Changing a nanobody against a mycobacterial sensor domain-containing protein

The target, a sensor domain-containing protein from Mycobacterium, has this sequence: MRRIANDEELTARAGADLRRPPPGDVKAPGPCRAVGISDLTFVGGWSTFRSAGYSRVSDDIAPSGIAPFGSVSQAVAVYPNWHAAHQALDQLESLLTACLALNDPKYAFSLDHHDSPTLRIAAQGWMHLYRVQNSVMISVGVVGVEPTERIATAVLQTVTDRIE

The binder, a nanobody, starts from this sequence: QVQLVESGGGLVQSGDSLRLSCTASGRILIFTPMGWYRQAPGKRRELVADITPTGYTDYADSVKGRFTISRDNTKDTVYLQMNSLKPEDTAVYYCNADNPFFGLDYWGKGTQVTVSS

Co-folded model of the target and the binder:
């Protein structure tokens, strides 16, 4: 069981421990399938992929007493070298930029660089961070947890610290 | 897990109106696109209408001008207002919550709408 800095508990989500990037939103307009964690997010050439996910959700649907859904997702892909990992991140940025250029209302998000080496996309209630450390491309996604950016940044730093 | 519960289906006459409701657990409407789908016997499930967290809507051509999707985040509910119903609107109507960024894809059990001549 994993704790977040605000003492909320998230438990491992079934089916989130993957060894291959999933297909993502197969209905997405072309480059928008790169949003999140998918086989278009982590373009080919990696040797090892691993993901994990953690969530909190209430099964109670009473209108006034609903506990919020919350989730943290993380993934890494090991590339042959730093240049290959960085090229994958550059390609991801190109795909995300092309997605925004489509102006699809389902894919309305901000795109910028956080601290230069970190690619950030965000909308109300969620954030994804992507970065390269050595030969590893890292993805961290958070939804429904507050404060969103602080938690995403903390998780990203924890994953980064495990890569030497 | 997240649950979606539809209500408001029934038997009505051609030309009548009907309002479907879908209530979601987990306060997911603020970050999850929601949609109404329908499936008639022997046919594929088809999109009827969807709505983004920011309120943008889209409709199947066959229902444009007759159906309106809307949402109320304070009630965690998405609505489908169906006006000028036709026999060809007869189907089971399903609520869907789909946020592939986080692997979220939930469906309700459906509500039957039957439109007689």
């Amino acid at each position: 069981m994993r704790r977040i800095a605000n003492d909320e508990e998230l438990t491992a989500r079934a089916g989130a421990d993957l060894r291959r990037p999933p297909p993502g939103d197969v209905k997405a307009p072309g480059p928008c399938r790169a949003v999140g964690i998918s086989d278009l997010t982590f373009v080919g050439g990696w040797s090892t992929f691993r993901s994990a996910g953690y969530s909190r959700v209430s099964d109670d649907i009473a209108p006034s007493g609903i506990a919020p859904f919350g989730s943290v997702s993380q993934a890494v892909a090991v590339y042959p070298n730093w240049h290959a990992a960085h090229q994958a991140l550059d390609q991801l940025e190109s795909l995300l930029t092309a997605c925004l250029a489509l102006n699809d209302p389902k894919y309305a998000f901000s795109l910028d660089h956080h601290d230069s080496p970190t690619l950030r996309i965000a909308a109300q209630g969620w954030m994804h961070l992507y970065r390269v450390q050595n030969s590893v491309m890292i993805s961290v996604g958070v939804v429904g947890v507050e404060p969103t950016e602080r938690i995403a940044t903390a998780v990203l730093q924890t994953v980064t610290d495990r890569i030497e | 897990q997240v649950q979606l519960v539809e209500s408001g289906g029934g038997l009505v006459q051609s030309g009548d109106s009907l309002r479907l409701s879908c209530t979601a657990s987990g306060r997911i409407l603020i970050f999850t696109p929601m949609g109404w789908y329908r499936q008639a016997p022997g046919k594929r499930r088809e999109l009827v209408a969807d709505i983004t967290p920011t309120g943008y809507t889209d409709y199947a051509d066959s229902v444009k001008g007759r159906f309106t999707i809307s949402r109320d985040n304070t009630k965690d509910t998405v609505y489908l207002q169906m006006n000028s119903l036709k026999p060809e609107d007869t189907a089971v109507y399903y609520c869907n919550a789909d946020n592939p960024f986080f692997g979220l894809d939930y469906w309700g059990k459906g509500t039957q709408v039957t439109v007689s001549s």

The site combines strands, bearing the target's Trp126, His128 and Gly141 to Val143, with loops bearing its Pro68, Phe69 and Pro105 to Tyr107. The binder's CDR1 lies by Phe69, its CDR2 by Pro105 and Lys106, and its CDR3 reaches the strands. Numbering is sequential along each chain rather than by an antibody scheme. All structures and outcomes here are computed predictions, and real binding may differ.

1. What happens with D105N, when the binder's Asp105 in CDR3 has no lasting contact with the target? The replacement is predicted to stabilize the complex, and this design becomes the running best. Asn105 makes no lasting contact either, but the binder gains hydrogen bonds from its Gly26 backbone to the target's Ala67 backbone and from its Phe101 backbone to the target's His128, while its Thr52 leaves the target's Pro105. Removing the charge may let the loops settle differently.

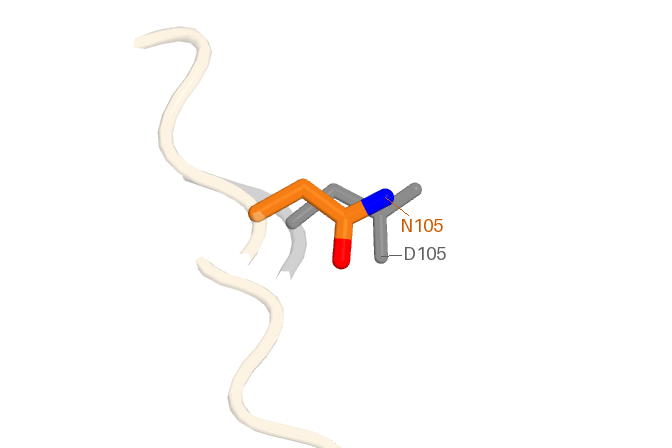
D105N, with no target residue near enough to draw; in the close-ups the old side chain is gray, the new one orange and target residues blue. Throughout, dashed lines are the polar contacts of just the one model drawn; the text counts only contacts that most of the models share.

2. The binder's Pro100, in CDR3, rests against the target's Asp25, so what does P100L do? It is predicted to destabilize the complex greatly, and the model cannot place the binder reliably. Proline restricts the backbone, and leucine may be unable to hold the loop in a shape that presents the neighbouring Phe101 and Phe102.

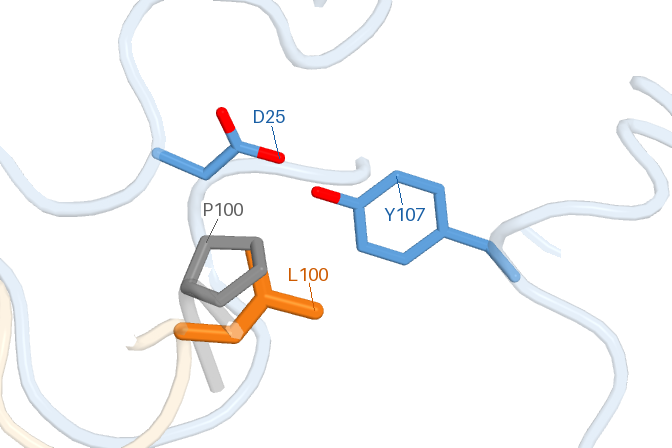
P100L beside the target's Asp25 and Tyr107.

3. How about G26I in CDR1, where the binder's Gly26 forms backbone hydrogen bonds with the target's Ala67 and Phe69? The prediction is a strongly destabilized complex, with no dependable binding arrangement. Glycine permits close approach and unusual backbone angles, and a branched side chain probably interferes with one or both.

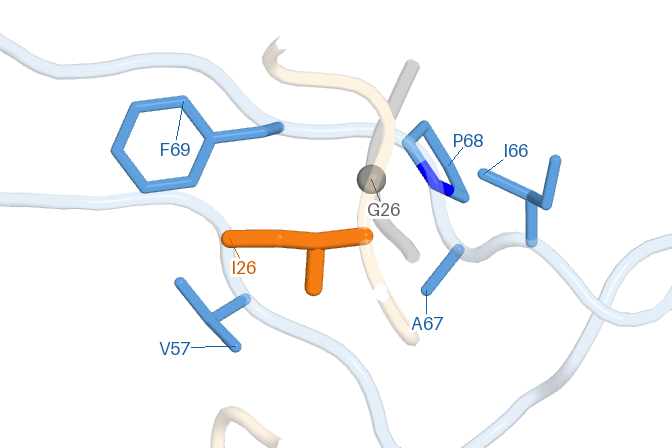
G26I with the target's Val57, Ile66, Ala67, Pro68 and Phe69.

4. Does T54V matter, given that the binder's Thr54 in CDR2 has no regular partner on the target? It is predicted to destabilize the complex severely, leaving the binder's position uncertain. The contacts do not explain this. Valine resembles threonine in shape but lacks its hydroxyl, which might support the CDR2 turn.

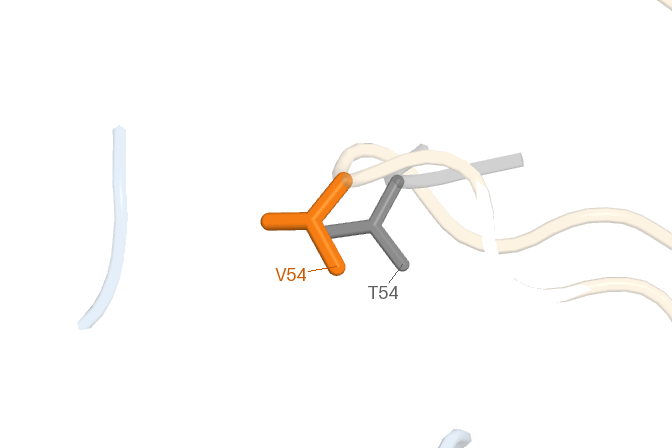
T54V, with no target residue within drawing range.

5. The binder's Phe102, in CDR3, lies against the target's Trp126, His128, Gly141, Val142 and Val143; what follows from F102Y? A large destabilization is predicted, and no trustworthy pose emerges. The ring seems to occupy a snug, largely nonpolar pocket, where an added hydroxyl would need both room and a hydrogen-bond partner.

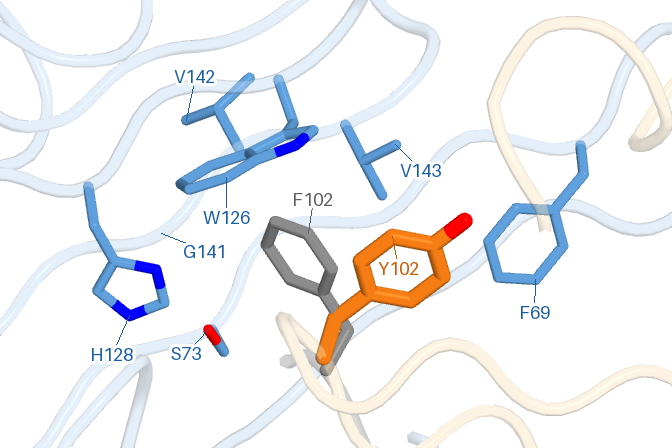
F102Y among the target's Phe69, Ser73, Trp126, His128 and Gly141 to Val143.

6. What should we expect from G55D, at a CDR2 glycine of the binder that makes no consistent contact with the target? Predicted stability is essentially unchanged, and the running best stands. Asp55 finds no partner either. Aspartate is often comfortable in turns, and its charge may simply face water.

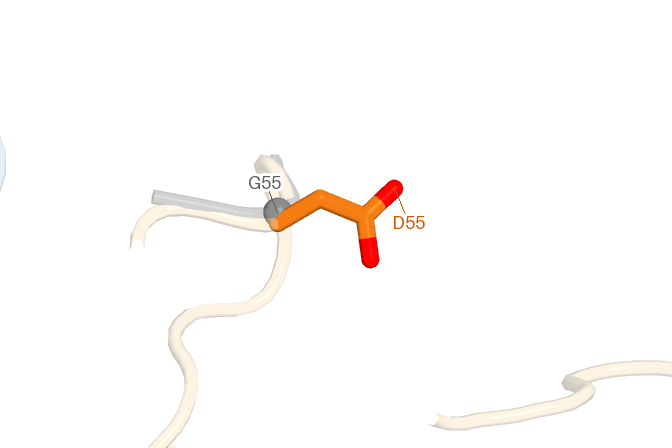
G55D, with no target residue close enough to appear.

7. The binder's Phe101, in CDR3, touches the target's Val35, Tyr107 and Trp126, and its backbone hydrogen-bonds to His128, so how does F101Y fare? It is predicted to destabilize the complex. Tyrosine keeps the ring contacts and bonds to the backbone of the target's Lys106, but the His128 bond goes, as does the one between the binder's Gly26 and the target's Ala67. The binder's Phe31 and Thr52 pick up the target's Gly125 and Pro105, respectively. Satisfying the hydroxyl may draw the loop out of its preferred seat.

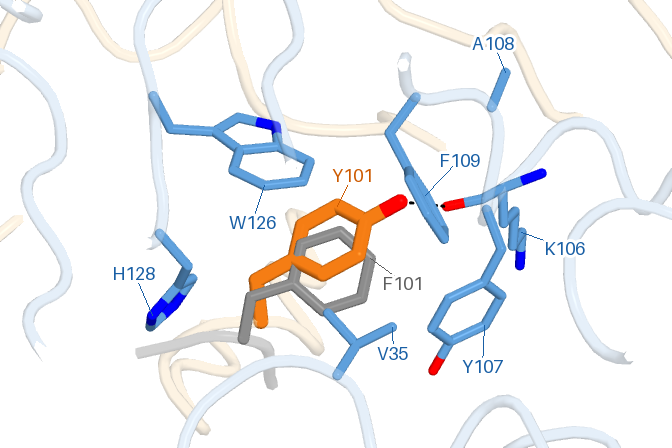
F101Y with the target's Val35, Lys106, Tyr107, Trp126 and His128.

8. What comes of D50Y in CDR2, where the binder's Asp50 forms a salt bridge with the target's Lys106? The complex is predicted to be far less stable, and the model settles on no reliable arrangement. Tyrosine removes the lysine's charge partner and adds a bulky ring, either of which could be responsible.

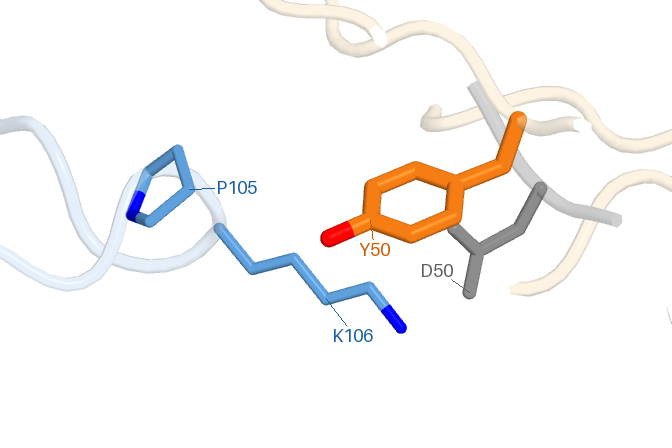
D50Y beside the target's Pro105 and Lys106.

9. And P33V, at a CDR1 proline of the binder with no persistent target contact? This replacement is predicted to stabilize the complex greatly, and it joins D105N in the running best. Val33 has no persistent contact either, so the contacts offer no explanation. Valine suits strand geometry and restores a backbone NH, which may improve the footing of the binding loops.

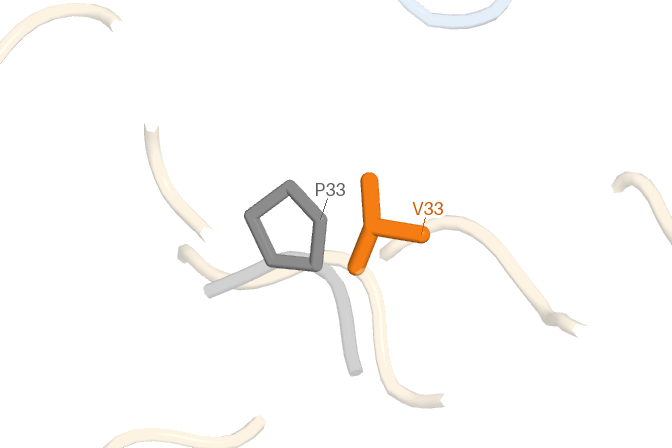
P33V, with no target residue nearby to draw.

10. The binder's Tyr56, in CDR2, leans on the target's Pro105; what is the effect of Y56F? The complex is predicted to be about as stable as before, so the running best keeps tyrosine. Phenylalanine meets the same proline, suggesting that the hydroxyl contributes little.

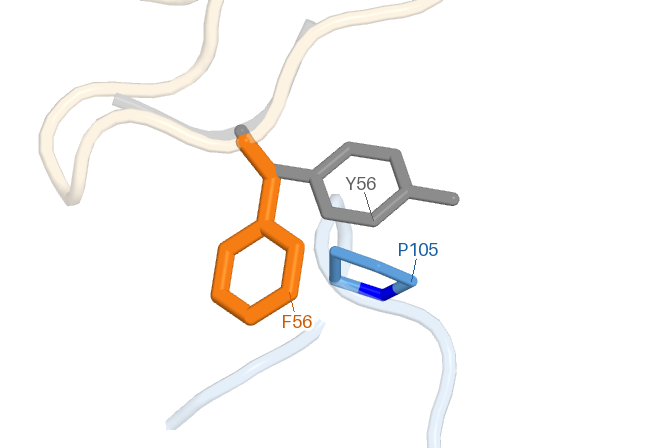
Y56F next to the target's Pro105.

11. What if that same Tyr56, against the target's Pro105, is enlarged by Y56W? No real change in stability is predicted, and tyrosine stays. Tryptophan also rests on Pro105. Proline stacks well against aromatic faces, and any of these rings appears sufficient.

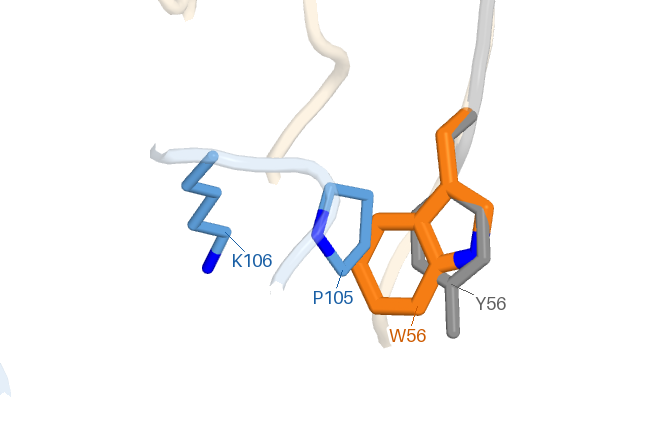
Y56W next to the target's Pro105 and Lys106.

12. How does F101E play out, replacing the binder's ring that meets the target's Val35, Tyr107 and Trp126 while its backbone bonds to His128? It is predicted to destabilize the complex sharply. Glutamate touches Val35 and hydrogen-bonds to Tyr107, but loses Trp126 and His128 and sits near the like charge of the target's Asp25. The binder shifts: its Asp50 trades the target's Lys106 for Lys27, its Gly26 lets go of Phe69, and its Arg27 leaves Pro68 for a backbone bond with Ala67. A charge seems poorly suited to this largely nonpolar patch.

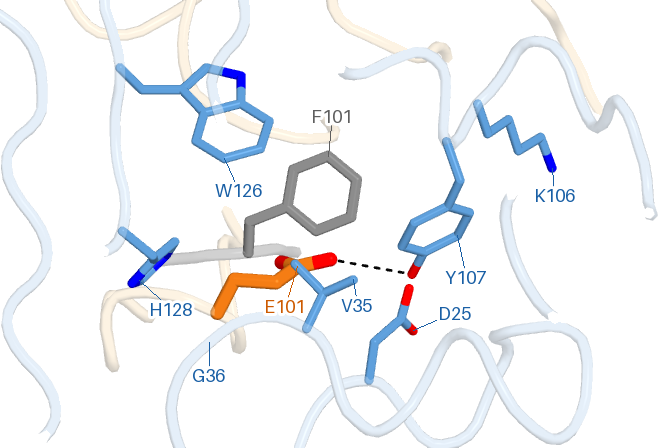
F101E with the target's Asp25, Val35, Tyr107, Trp126 and His128.

13. With Val33 now in the binder, what does F101Y do to the same Phe101 contacts, at the target's Val35, Tyr107, Trp126 and His128? The predicted destabilization is large this time. Tyrosine again keeps the ring contacts and exchanges the His128 bond for one to the target's Lys106 backbone, and the binder's Arg27 loses the target's Pro68. In both backgrounds, the new hydrogen bond apparently fails to repay what the hydroxyl disturbs.

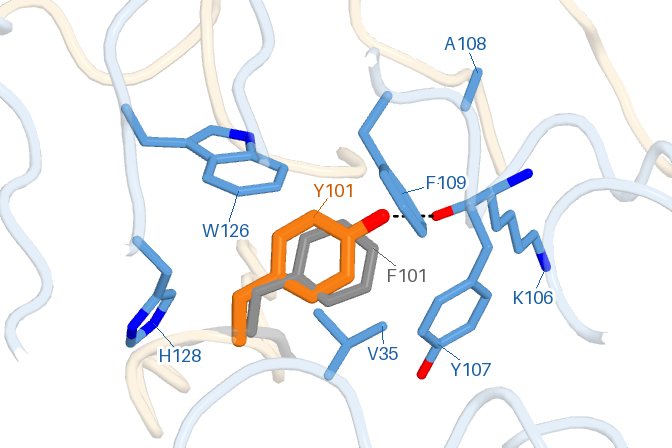
F101Y in the Val33 background, with the target's Val35, Lys106, Tyr107, Trp126 and His128.

14. The binder's Arg27, in CDR1, lies along the target's Pro68, so what about R27W? The replacement is predicted to destabilize the complex heavily, and where the binder sits becomes unclear. A broad, rigid ring may not fit where a flexible chain does, next to the backbone pairing at the binder's Gly26.

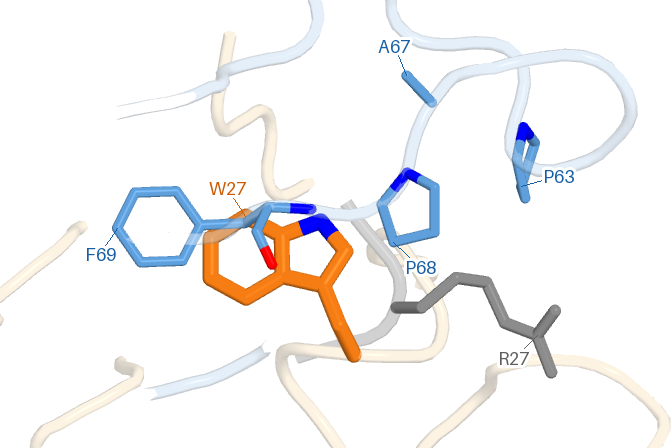
R27W laid onto the earlier design's pose, with the target's Pro63, Ala67, Pro68 and Phe69.

15. What happens when R27A shortens that Arg27 side chain beside the target's Pro68? A less stable complex is predicted, though the loss is smaller than with tryptophan. Alanine only grazes Pro68. Together these designs suggest that the position needs both reach and flexibility, although a role for arginine's charge is not excluded.

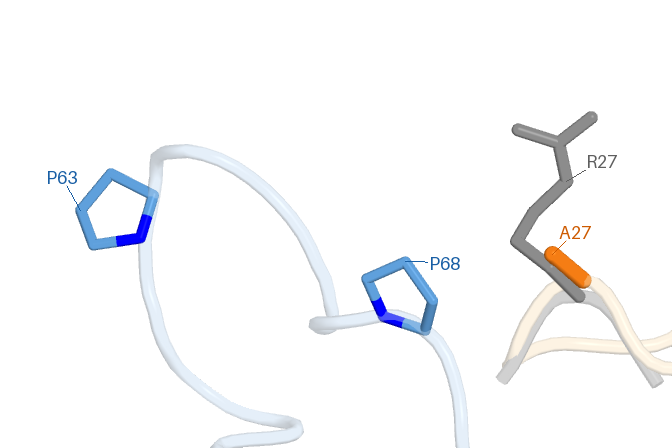
R27A near the target's Pro63 and Pro68.

16. What does D50E do, lengthening the binder's Asp50 at its salt bridge with the target's Lys106? It is predicted neither to stabilize nor to destabilize the complex appreciably, and aspartate is retained. Glutamate preserves the bridge and also lies against the lysine. Set beside D50Y, this suggests that an acid matters more than its exact length.

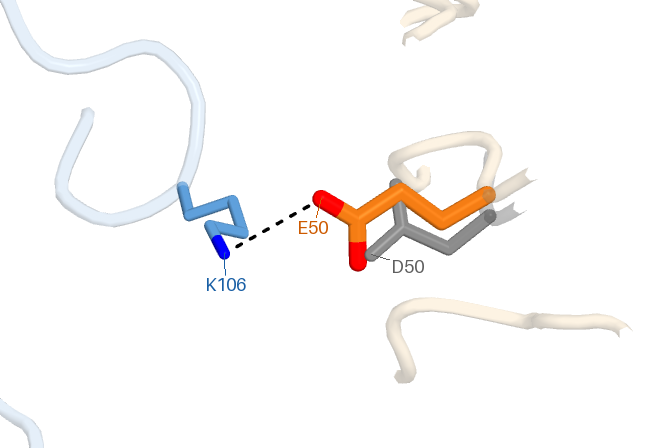
D50E with the target's Lys106.

17. The binder's Leu104, in CDR3, contacts the target's Phe69; where does L104D lead? The model predicts a greatly destabilized complex and gives no credible placement. Leucine helps the binder's Val2, Ile28 and Phe31 surround Phe69, and a carboxylate in that greasy cluster would probably be costly to strip of water.

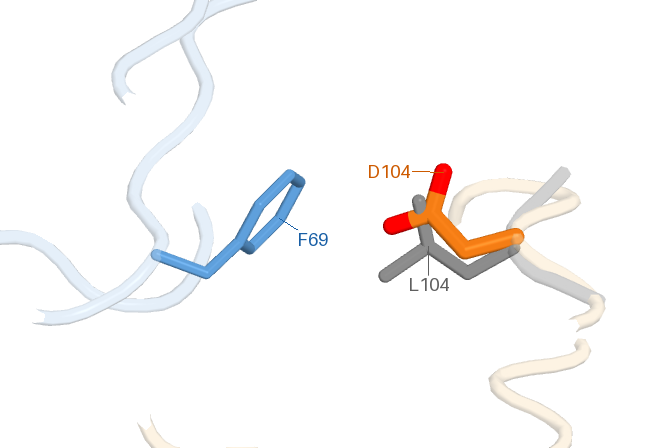
L104D laid onto the earlier design's pose, with the target's Phe69.

18. What results from D98W in CDR3, where the binder's Asp98 has no stable target contact in the running best? It is predicted to stabilize the complex, and the design becomes the running best. Trp98 lies against the target's Lys106 and Tyr107. The binder's Phe101 now also reaches the target's Ile121, while its Pro100 leaves the target's Asp25. The large ring probably fills unused space, and removing an acid that lay near Asp25 in the starting design may help too.

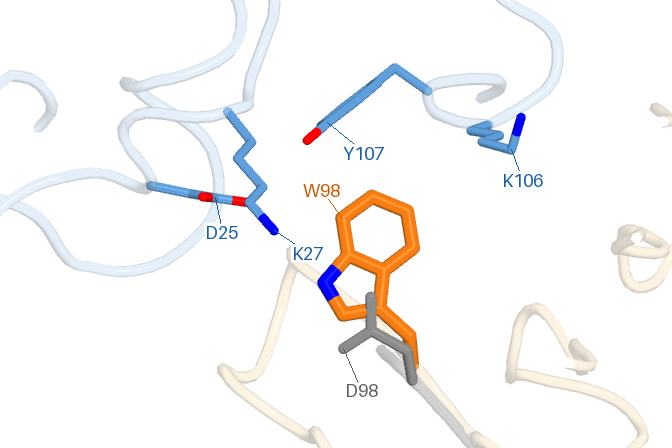
D98W with the target's Asp25, Lys27, Lys106 and Tyr107.

The best design overall carries D105N, P33V and D98W, and is predicted, with a confidently modelled interface, to form a far more stable complex than the starting design. Its sequence is: QVQLVESGGGLVQSGDSLRLSCTASGRILIFTVMGWYRQAPGKRRELVADITPTGYTDYADSVKGRFTISRDNTKDTVYLQMNSLKPEDTAVYYCNAWNPFFGLNYWGKGTQVTVSS

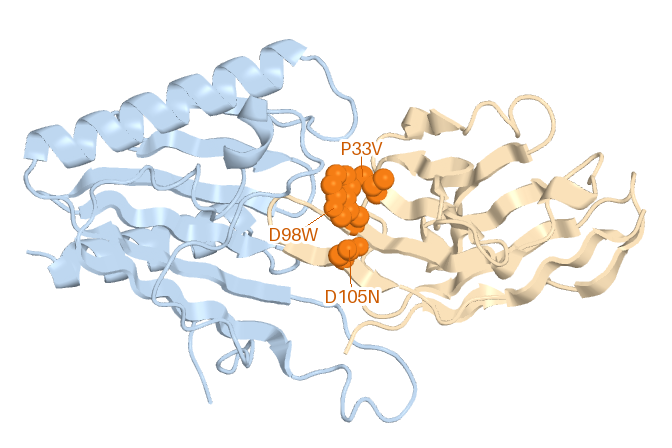
The final complex, with the target pale blue, the binder pale orange and the side chains that differ from the start as orange spheres.

What, then, does this target want? The predictions favor phenylalanine at binder positions 101 and 102, the first against the target's Val35, Tyr107, Phe109, Ile121 and Trp126, the second against Trp126, His128 and Gly141 to Val143. Around the target's Pro68 and Phe69, they favor a binder with glycine at 26, the long, flexible arginine at 27 and nonpolar leucine at 104. At the target's Pro105 to Tyr107, they favor an acid at binder position 50, any of the tested aromatics at 56 and tryptophan at 98. The binder's Asp58 also pairs with the target's Lys106 in the final model, though its contribution is untested.

Loop shape appears to count as well, since the predictions favor the binder's Pro100, along with Val33, Thr54 and Asn105, which have no lasting target contact. They argue against hydroxyls on the binder's rings at 101 and 102, acids at 101 and 104, bulky replacements at 26, 27 and 50, and trimming 27 to alanine.